Editing a nanobody against a STAS/SEC14 domain protein

The target was a STAS/SEC14 domain-containing protein from Thermodesulfobacteriota.

Target sequence: MGATVRQESSGILVVNISGGLLKEEMDGIQAAAMKRFGPQENARVLVVIESDFRGWVGDEAWNDMSFFIEHGDKIAKIAIVGDPKWETRMLMFAGAGFRRAPVKYFASGRLNEAYAWLG

Starting nanobody, numbered sequentially along the chain: QVQLVESGGGLVQAGGSLRLSCAASGRTFSTYSMAWFRQAPGKEREFVAAVYVRGNTFYADSVKGRFTISRDNAKNTVFLQMNSLKPEDTAVYYCAASKNPRGMLFPSRIDYWGQGTQVTVSS

Nobody measured binding here; every structure and every outcome was a computed prediction.

1. The first mutant changed binder tyrosine 52 to phenylalanine in CDR2 and phenylalanine 106 to alanine in CDR3. Tyr52 had only grazed the target's Met92 and Ala96, while Phe106 had rested against its Trp56, Trp62, Met65 and Phe93. Given these edits, the binder was predicted to bind worse, and the starting design remained the parent sequence. No reliable pose emerged, but alanine was probably too small to cover that largely aromatic patch.

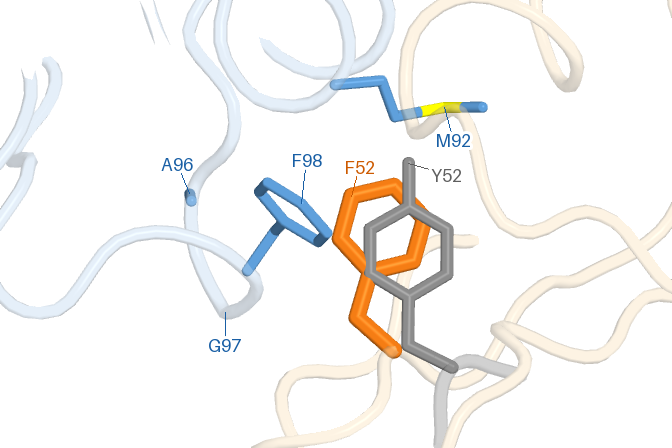
Tyrosine 52 to phenylalanine, with the old side chain gray, the new one orange, and target Met92, Ala96, Gly97 and Phe98 blue. Each close-up shows one of several predicted models, with close polar atoms joined by dashes; the text follows the consensus of the predictions, so the two can differ.

2. Next came serine 33 to asparagine in CDR1, with phenylalanine 106 to leucine. Ser33 had made no lasting target contact, whereas Phe106 had covered the aromatic patch. Basically, the pair pushed predicted binding downward and was dropped. The complex could not be modelled with confidence. Leucine is hydrophobic but has no flat ring, so greasiness alone may not have been enough, although Asn33 could have contributed.

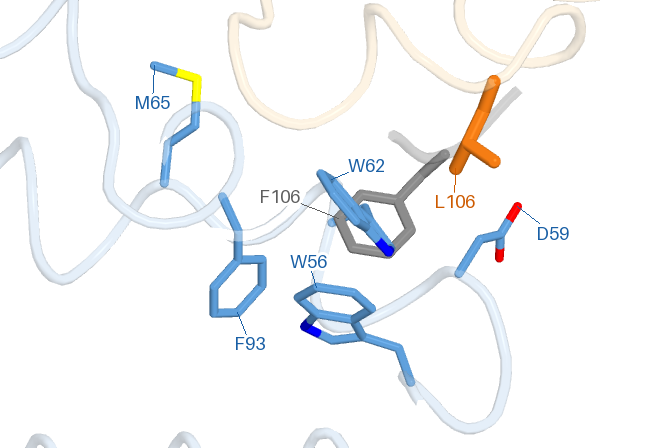
Phenylalanine 106 to leucine, beside target Trp56, Trp62, Met65 and Phe93.

3. This mutant took arginine 54 to tyrosine in CDR2 and phenylalanine 106 to arginine. Arg54 had brushed target Gly97 and Phe98, away from the tryptophans under binder Phe106. Per the prediction, the edits appeared to compromise binding severely, and neither was kept. There was no dependable pose to inspect, but burying a charge among hydrophobic side chains is usually costly.

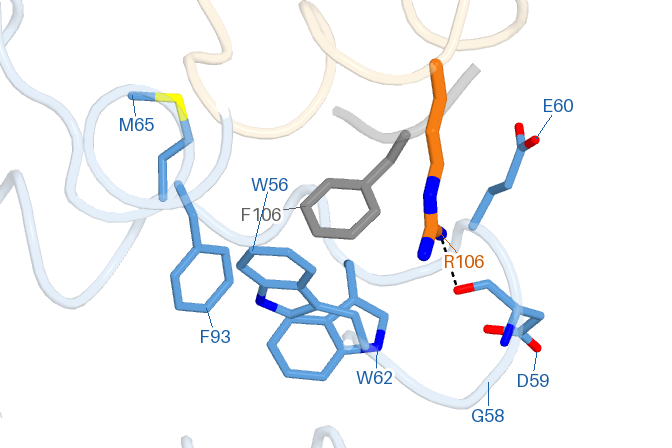
Phenylalanine 106 to arginine, with target Trp56, Asp59, Glu60, Trp62 and Phe93.

4. Here the edits were arginine 54 to isoleucine and, in CDR3, arginine 109 to serine. Arg54 had scarcely reached the target, while Arg109 had leaned on target Asn63 and hydrogen-bonded to its backbone. Given this pair, the binder was expected to bind about as before, so the parent sequence stayed. Ile54 met target Gly97 and Ser109 hydrogen-bonded to target Asn63. Elsewhere, binder Ser33, Tyr52 and Phe58 gained contacts, while Arg102 drew away from target Phe68 and Arg99. Neither replaced arginine seemed essential.

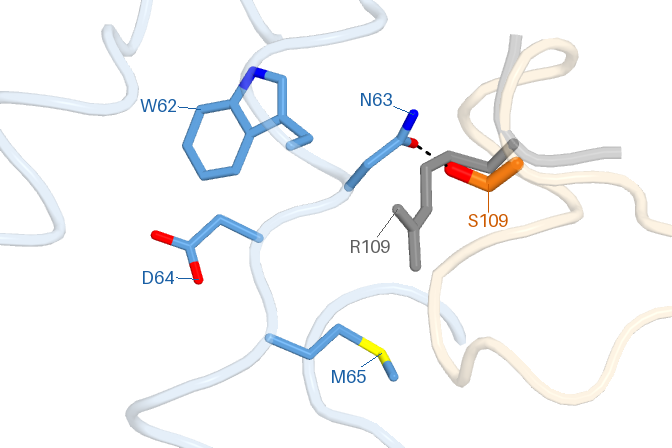
Arginine 109 to serine, near target Trp62, Asn63, Asp64 and Met65.

5. Serine 33 to arginine was then paired with phenylalanine 106 to glycine. The serine had lacked a steady partner, and the phenylalanine had sat on the target's aromatic patch. Basically, this pushed computed binding sharply downward, and the mutant was set aside. It had no trustworthy pose. Glycine would have stripped away the ring and loosened the loop, while arginine may have crowded position 33.

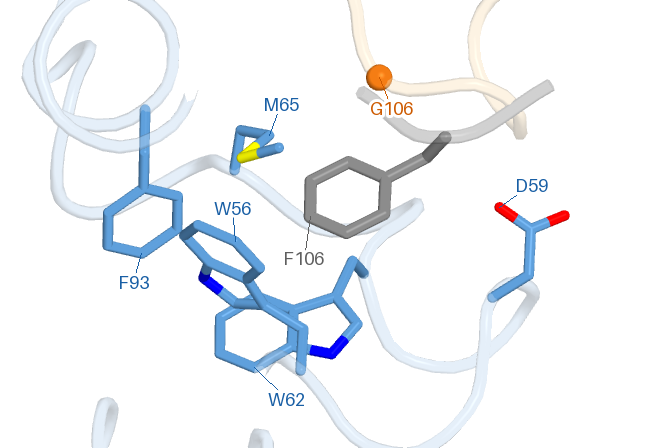
Phenylalanine 106 to glycine, laid onto the earlier design's pose beside target Trp56, Trp62, Met65 and Phe93.

6. Another mutant combined serine 33 to asparagine with phenylalanine 106 to arginine. Of the old residues, only Phe106 had engaged the target, at Trp56, Trp62, Met65 and Phe93. Per the calculation, binding appeared to suffer greatly, and the parent sequence stood. No convincing pose was found. Mutant 2 differed only in having leucine at 106 and lost less, suggesting that the patch tolerated a hydrophobic substitute better than a charged one.

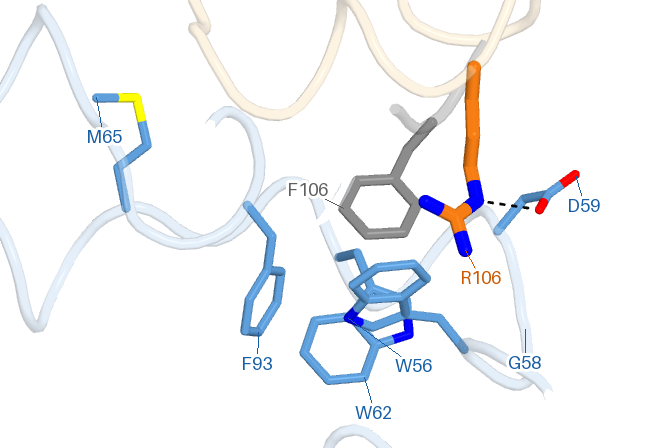
Phenylalanine 106 to arginine, among target Trp56, Asp59, Trp62, Met65 and Phe93.

7. A single CDR3 edit followed, arginine 102 to tyrosine. Arg102 had lain against target Met65, Phe68 and Phe93 and hydrogen-bonded to the backbone of Phe93 and Ala94, close to the like charge of target Arg99. Given tyrosine, the binder was predicted to bind better, and this became the parent sequence. Tyr102 settled against target Trp62 and Phe93. Binder Tyr52 now pressed on target Met92, and Arg54 formed a backbone-to-backbone hydrogen bond with target Gly97. An uncharged ring probably suited these aromatic neighbours well enough to outweigh the lost hydrogen bonds.

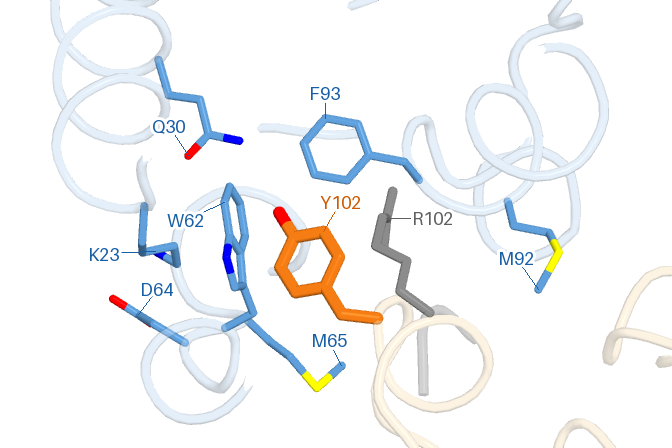
Arginine 102 to tyrosine, with target Trp62, Met65, Met92 and Phe93.

8. Further along CDR3 came serine 108 to isoleucine. The serine had hydrogen-bonded to target Asp59. Basically, the edit pushed modelled binding far downward and was discarded. The pose was too uncertain to read, but a branched, greasy side chain plausibly fitted badly beside an acidic loop.

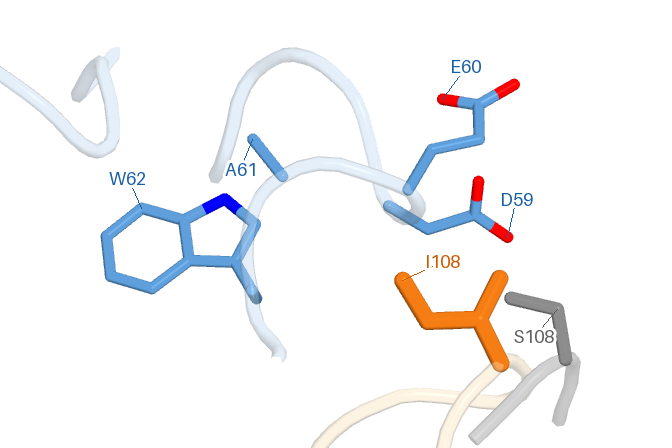
Serine 108 to isoleucine, laid onto the earlier design's pose near target Asp59, Glu60, Ala61 and Trp62.

9. The next edit was serine 108 to arginine, again replacing the hydrogen-bond partner of target Asp59. Per the prediction, it appeared roughly neutral and was not carried forward. Arg108 lay against target Glu60 instead. The serine's bond thus seemed dispensable when the replacement was polar and flexible, as isoleucine was not.

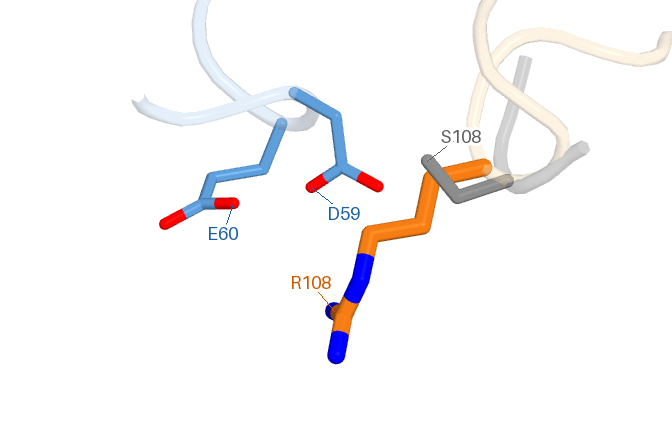
Serine 108 to arginine, beside target Asp59 and Glu60.

10. This mutant changed arginine 54 to tyrosine and, in CDR3, leucine 105 to phenylalanine. Arg54 had by now touched target Gly97, Phe98 and Arg100, hydrogen-bonding to the backbones of the first two. Leu105 had nestled among target Trp56, Arg89, Met92 and Phe93. Given both rings, the binder was expected to bind worse, so neither stayed. Tyr54 traded target Arg100 for Arg99 and lost the bond to Phe98, while Phe105 lost target Met92. Either loss could have been responsible.

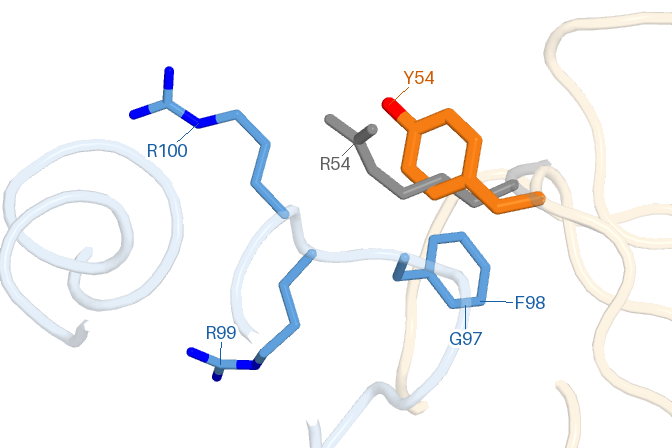
Arginine 54 to tyrosine, alongside target Gly97, Phe98, Arg99 and Arg100.

11. Then came serine 33 to tryptophan with arginine 54 to tryptophan. Ser33 had just skimmed target Phe98, and Arg54 had held the target loop from Gly97 to Arg100. Basically, the edits drove predicted binding steeply downward and were left behind. No credible pose resulted. Two such bulky rings may have overcrowded the space beside that loop.

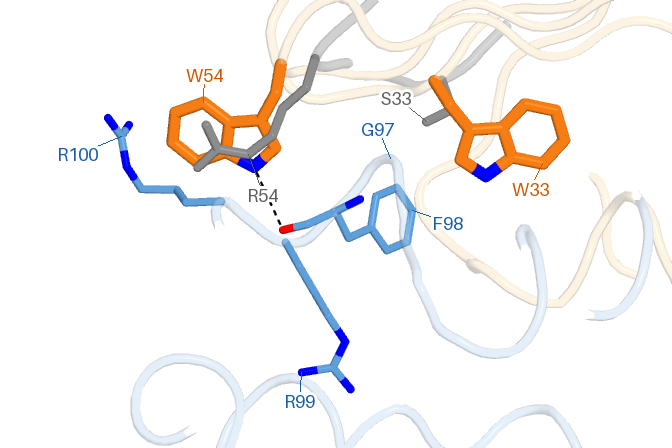
Arginine 54 to tryptophan and serine 33 to tryptophan, with target Gly97, Phe98, Arg99 and Arg100.

12. Within CDR2, arginine 54 to glutamine accompanied tyrosine 59 to phenylalanine. Arg54 had bonded to the same target loop, while Tyr59 had lightly touched target Thr88. Per the calculation, binding appeared about unchanged, and the parent sequence was retained. Gln54 kept the hydrogen bond to target Phe98 but not to Gly97, and the Phe59 backbone bonded to target Thr88. Binder Tyr52 and Val53 slipped off target Met92 and Phe98, respectively. Gains and losses perhaps cancelled.

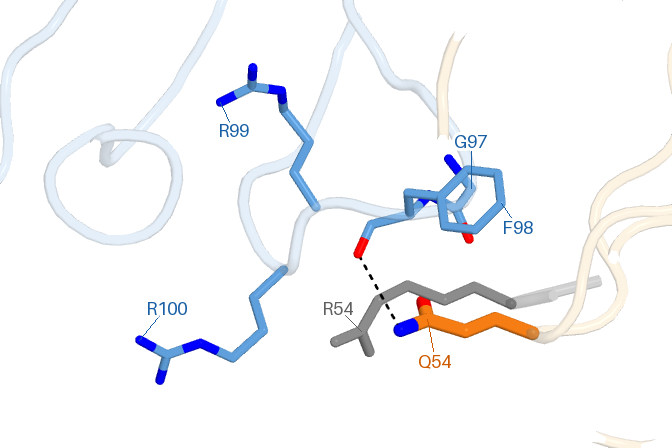
Arginine 54 to glutamine, near target Gly97, Phe98, Arg99 and Arg100.

13. In CDR3, serine 98 to aspartate altered a binder residue with no consistent target contact. Given this edit, the binder was predicted to bind much the same, and serine stayed. Asp98 found no partner either. Binder Arg54 no longer sat near the like charge of target Arg100, which suggested that this repulsion mattered little.

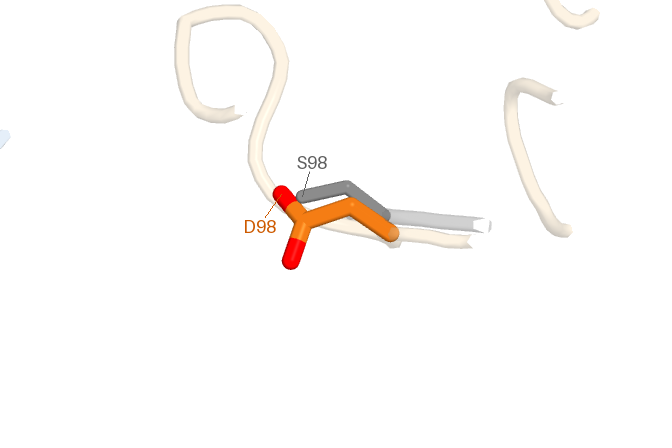
Serine 98 to aspartate, with no target residue near enough to draw.

14. Valine 53 to isoleucine in CDR2 came with proline 101 to methionine in CDR3. Both old residues had touched target Phe98, and Pro101 had also met target Met65. Basically, the pair pushed predicted binding upward and entered the parent sequence. Those contacts survived, Met101 also reached target Phe68, and binder Tyr102 gained target Met65. The long, flexible methionine plausibly filled this hydrophobic surface more fully, though its effect could not be separated from that of Ile53.

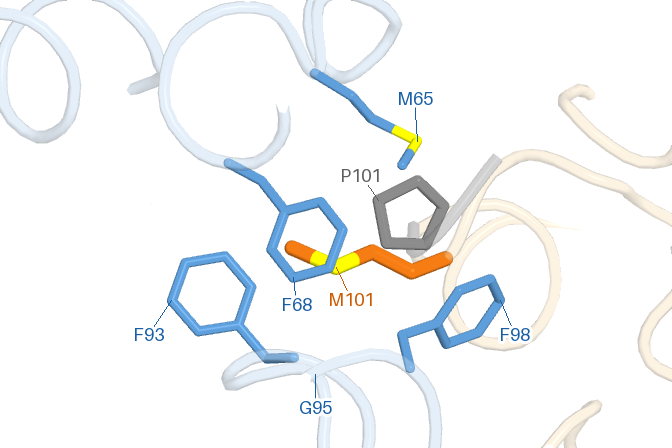
Proline 101 to methionine, among target Met65, Phe68, Phe93, Gly95 and Phe98.

15. The next pair was asparagine 56 to glycine in CDR2 and arginine 109 to valine. Asn56 had rested on target Gly97, while Arg109 had touched target Glu60 and Asn63, forming a salt bridge with the glutamate. Per the prediction, the edits appeared to boost binding, and both were kept. Gly56 only grazed target Ala96 and Gly97, and Val109 retained both neighbours without the salt bridge. Binder Tyr52 and Asn100 gained hydrogen bonds to the backbones of target Met92 and Trp62, respectively. One or both smaller residues may have let the loops seat more closely.

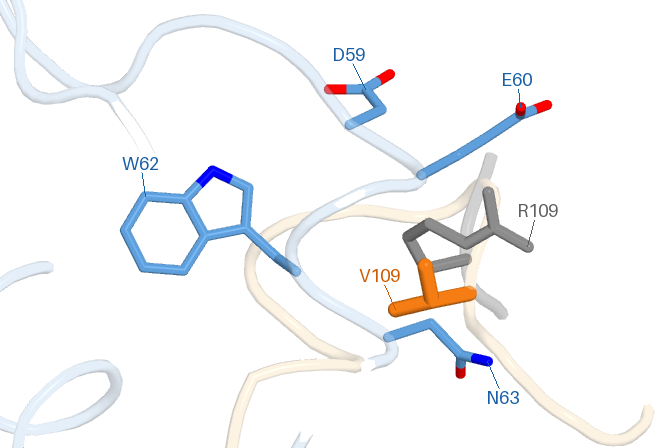
Arginine 109 to valine, beside target Asp59, Glu60, Trp62 and Asn63.

16. This mutant took isoleucine 53 to tyrosine and methionine 101 to leucine. Ile53 had contacted target Phe98, and Met101 had spanned target Met65, Phe68, Gly95 and Phe98. Given these edits, the binder was expected to bind worse, so the parent sequence held. Both replacements kept their partners and binder Arg54 regained target Phe98, but Asn100 lost its bond to target Trp62 and Val109 left target Glu60. The altered shapes may have nudged CDR3 out of place.

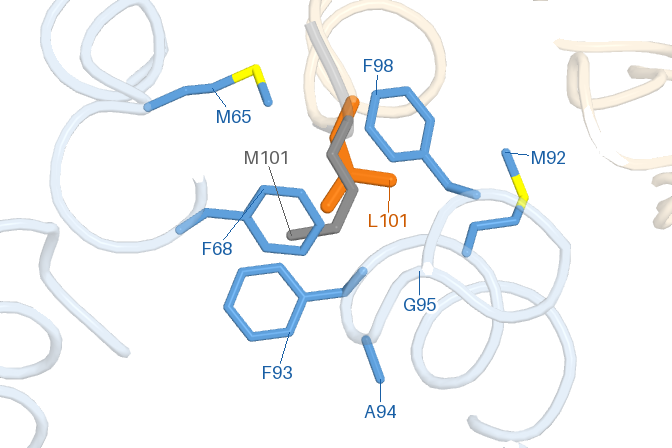
Methionine 101 to leucine, with target Met65, Phe68, Gly95 and Phe98.

The best design overall was mutant 15, predicted to bind far better than the start, with a confidently modelled interface. It carried valine 53 to isoleucine, asparagine 56 to glycine, proline 101 to methionine, arginine 102 to tyrosine and arginine 109 to valine.

Final sequence: QVQLVESGGGLVQAGGSLRLSCAASGRTFSTYSMAWFRQAPGKEREFVAAVYIRGGTFYADSVKGRFTISRDNAKNTVFLQMNSLKPEDTAVYYCAASKNMYGMLFPSVIDYWGQGTQVTVSS

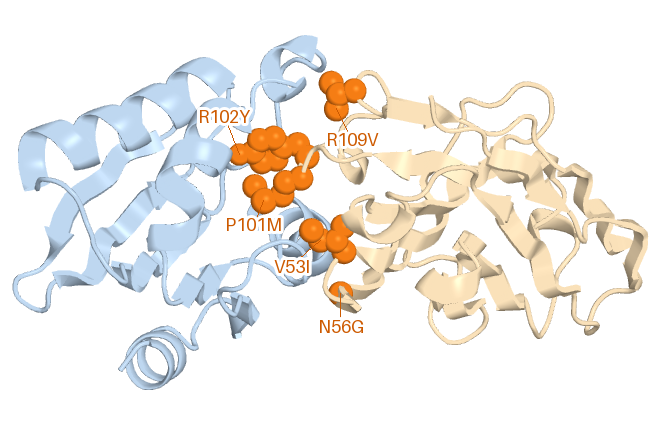
The whole final complex, with the target pale blue, the binder pale orange and the side chains that differ from the start as orange spheres.

For this target, the predictions favored a hydrophobic, aromatic CDR3: Phe106 against target Trp56 and Trp62, Tyr102 against target Trp62, Met65 and Phe93, Leu105 beside target Met92, and a flexible Met101 reaching target Phe68. Binder Phe47, Tyr52 and Phe58 also gathered around target Met92, while Ile53 and Arg54 held the target loop at Gly97 and Phe98. At the polar edge, binder Asn100 supplied hydrogen bonds, and position 108 did best with a polar side chain. Smaller residues at binder positions 56 and 109 were favored as a pair.

The predictions argued against isoleucine at 108 and, on the evidence of paired edits only, against replacing Phe106, enlarging Ser33, or putting large rings at binder positions 53, 54 and 105.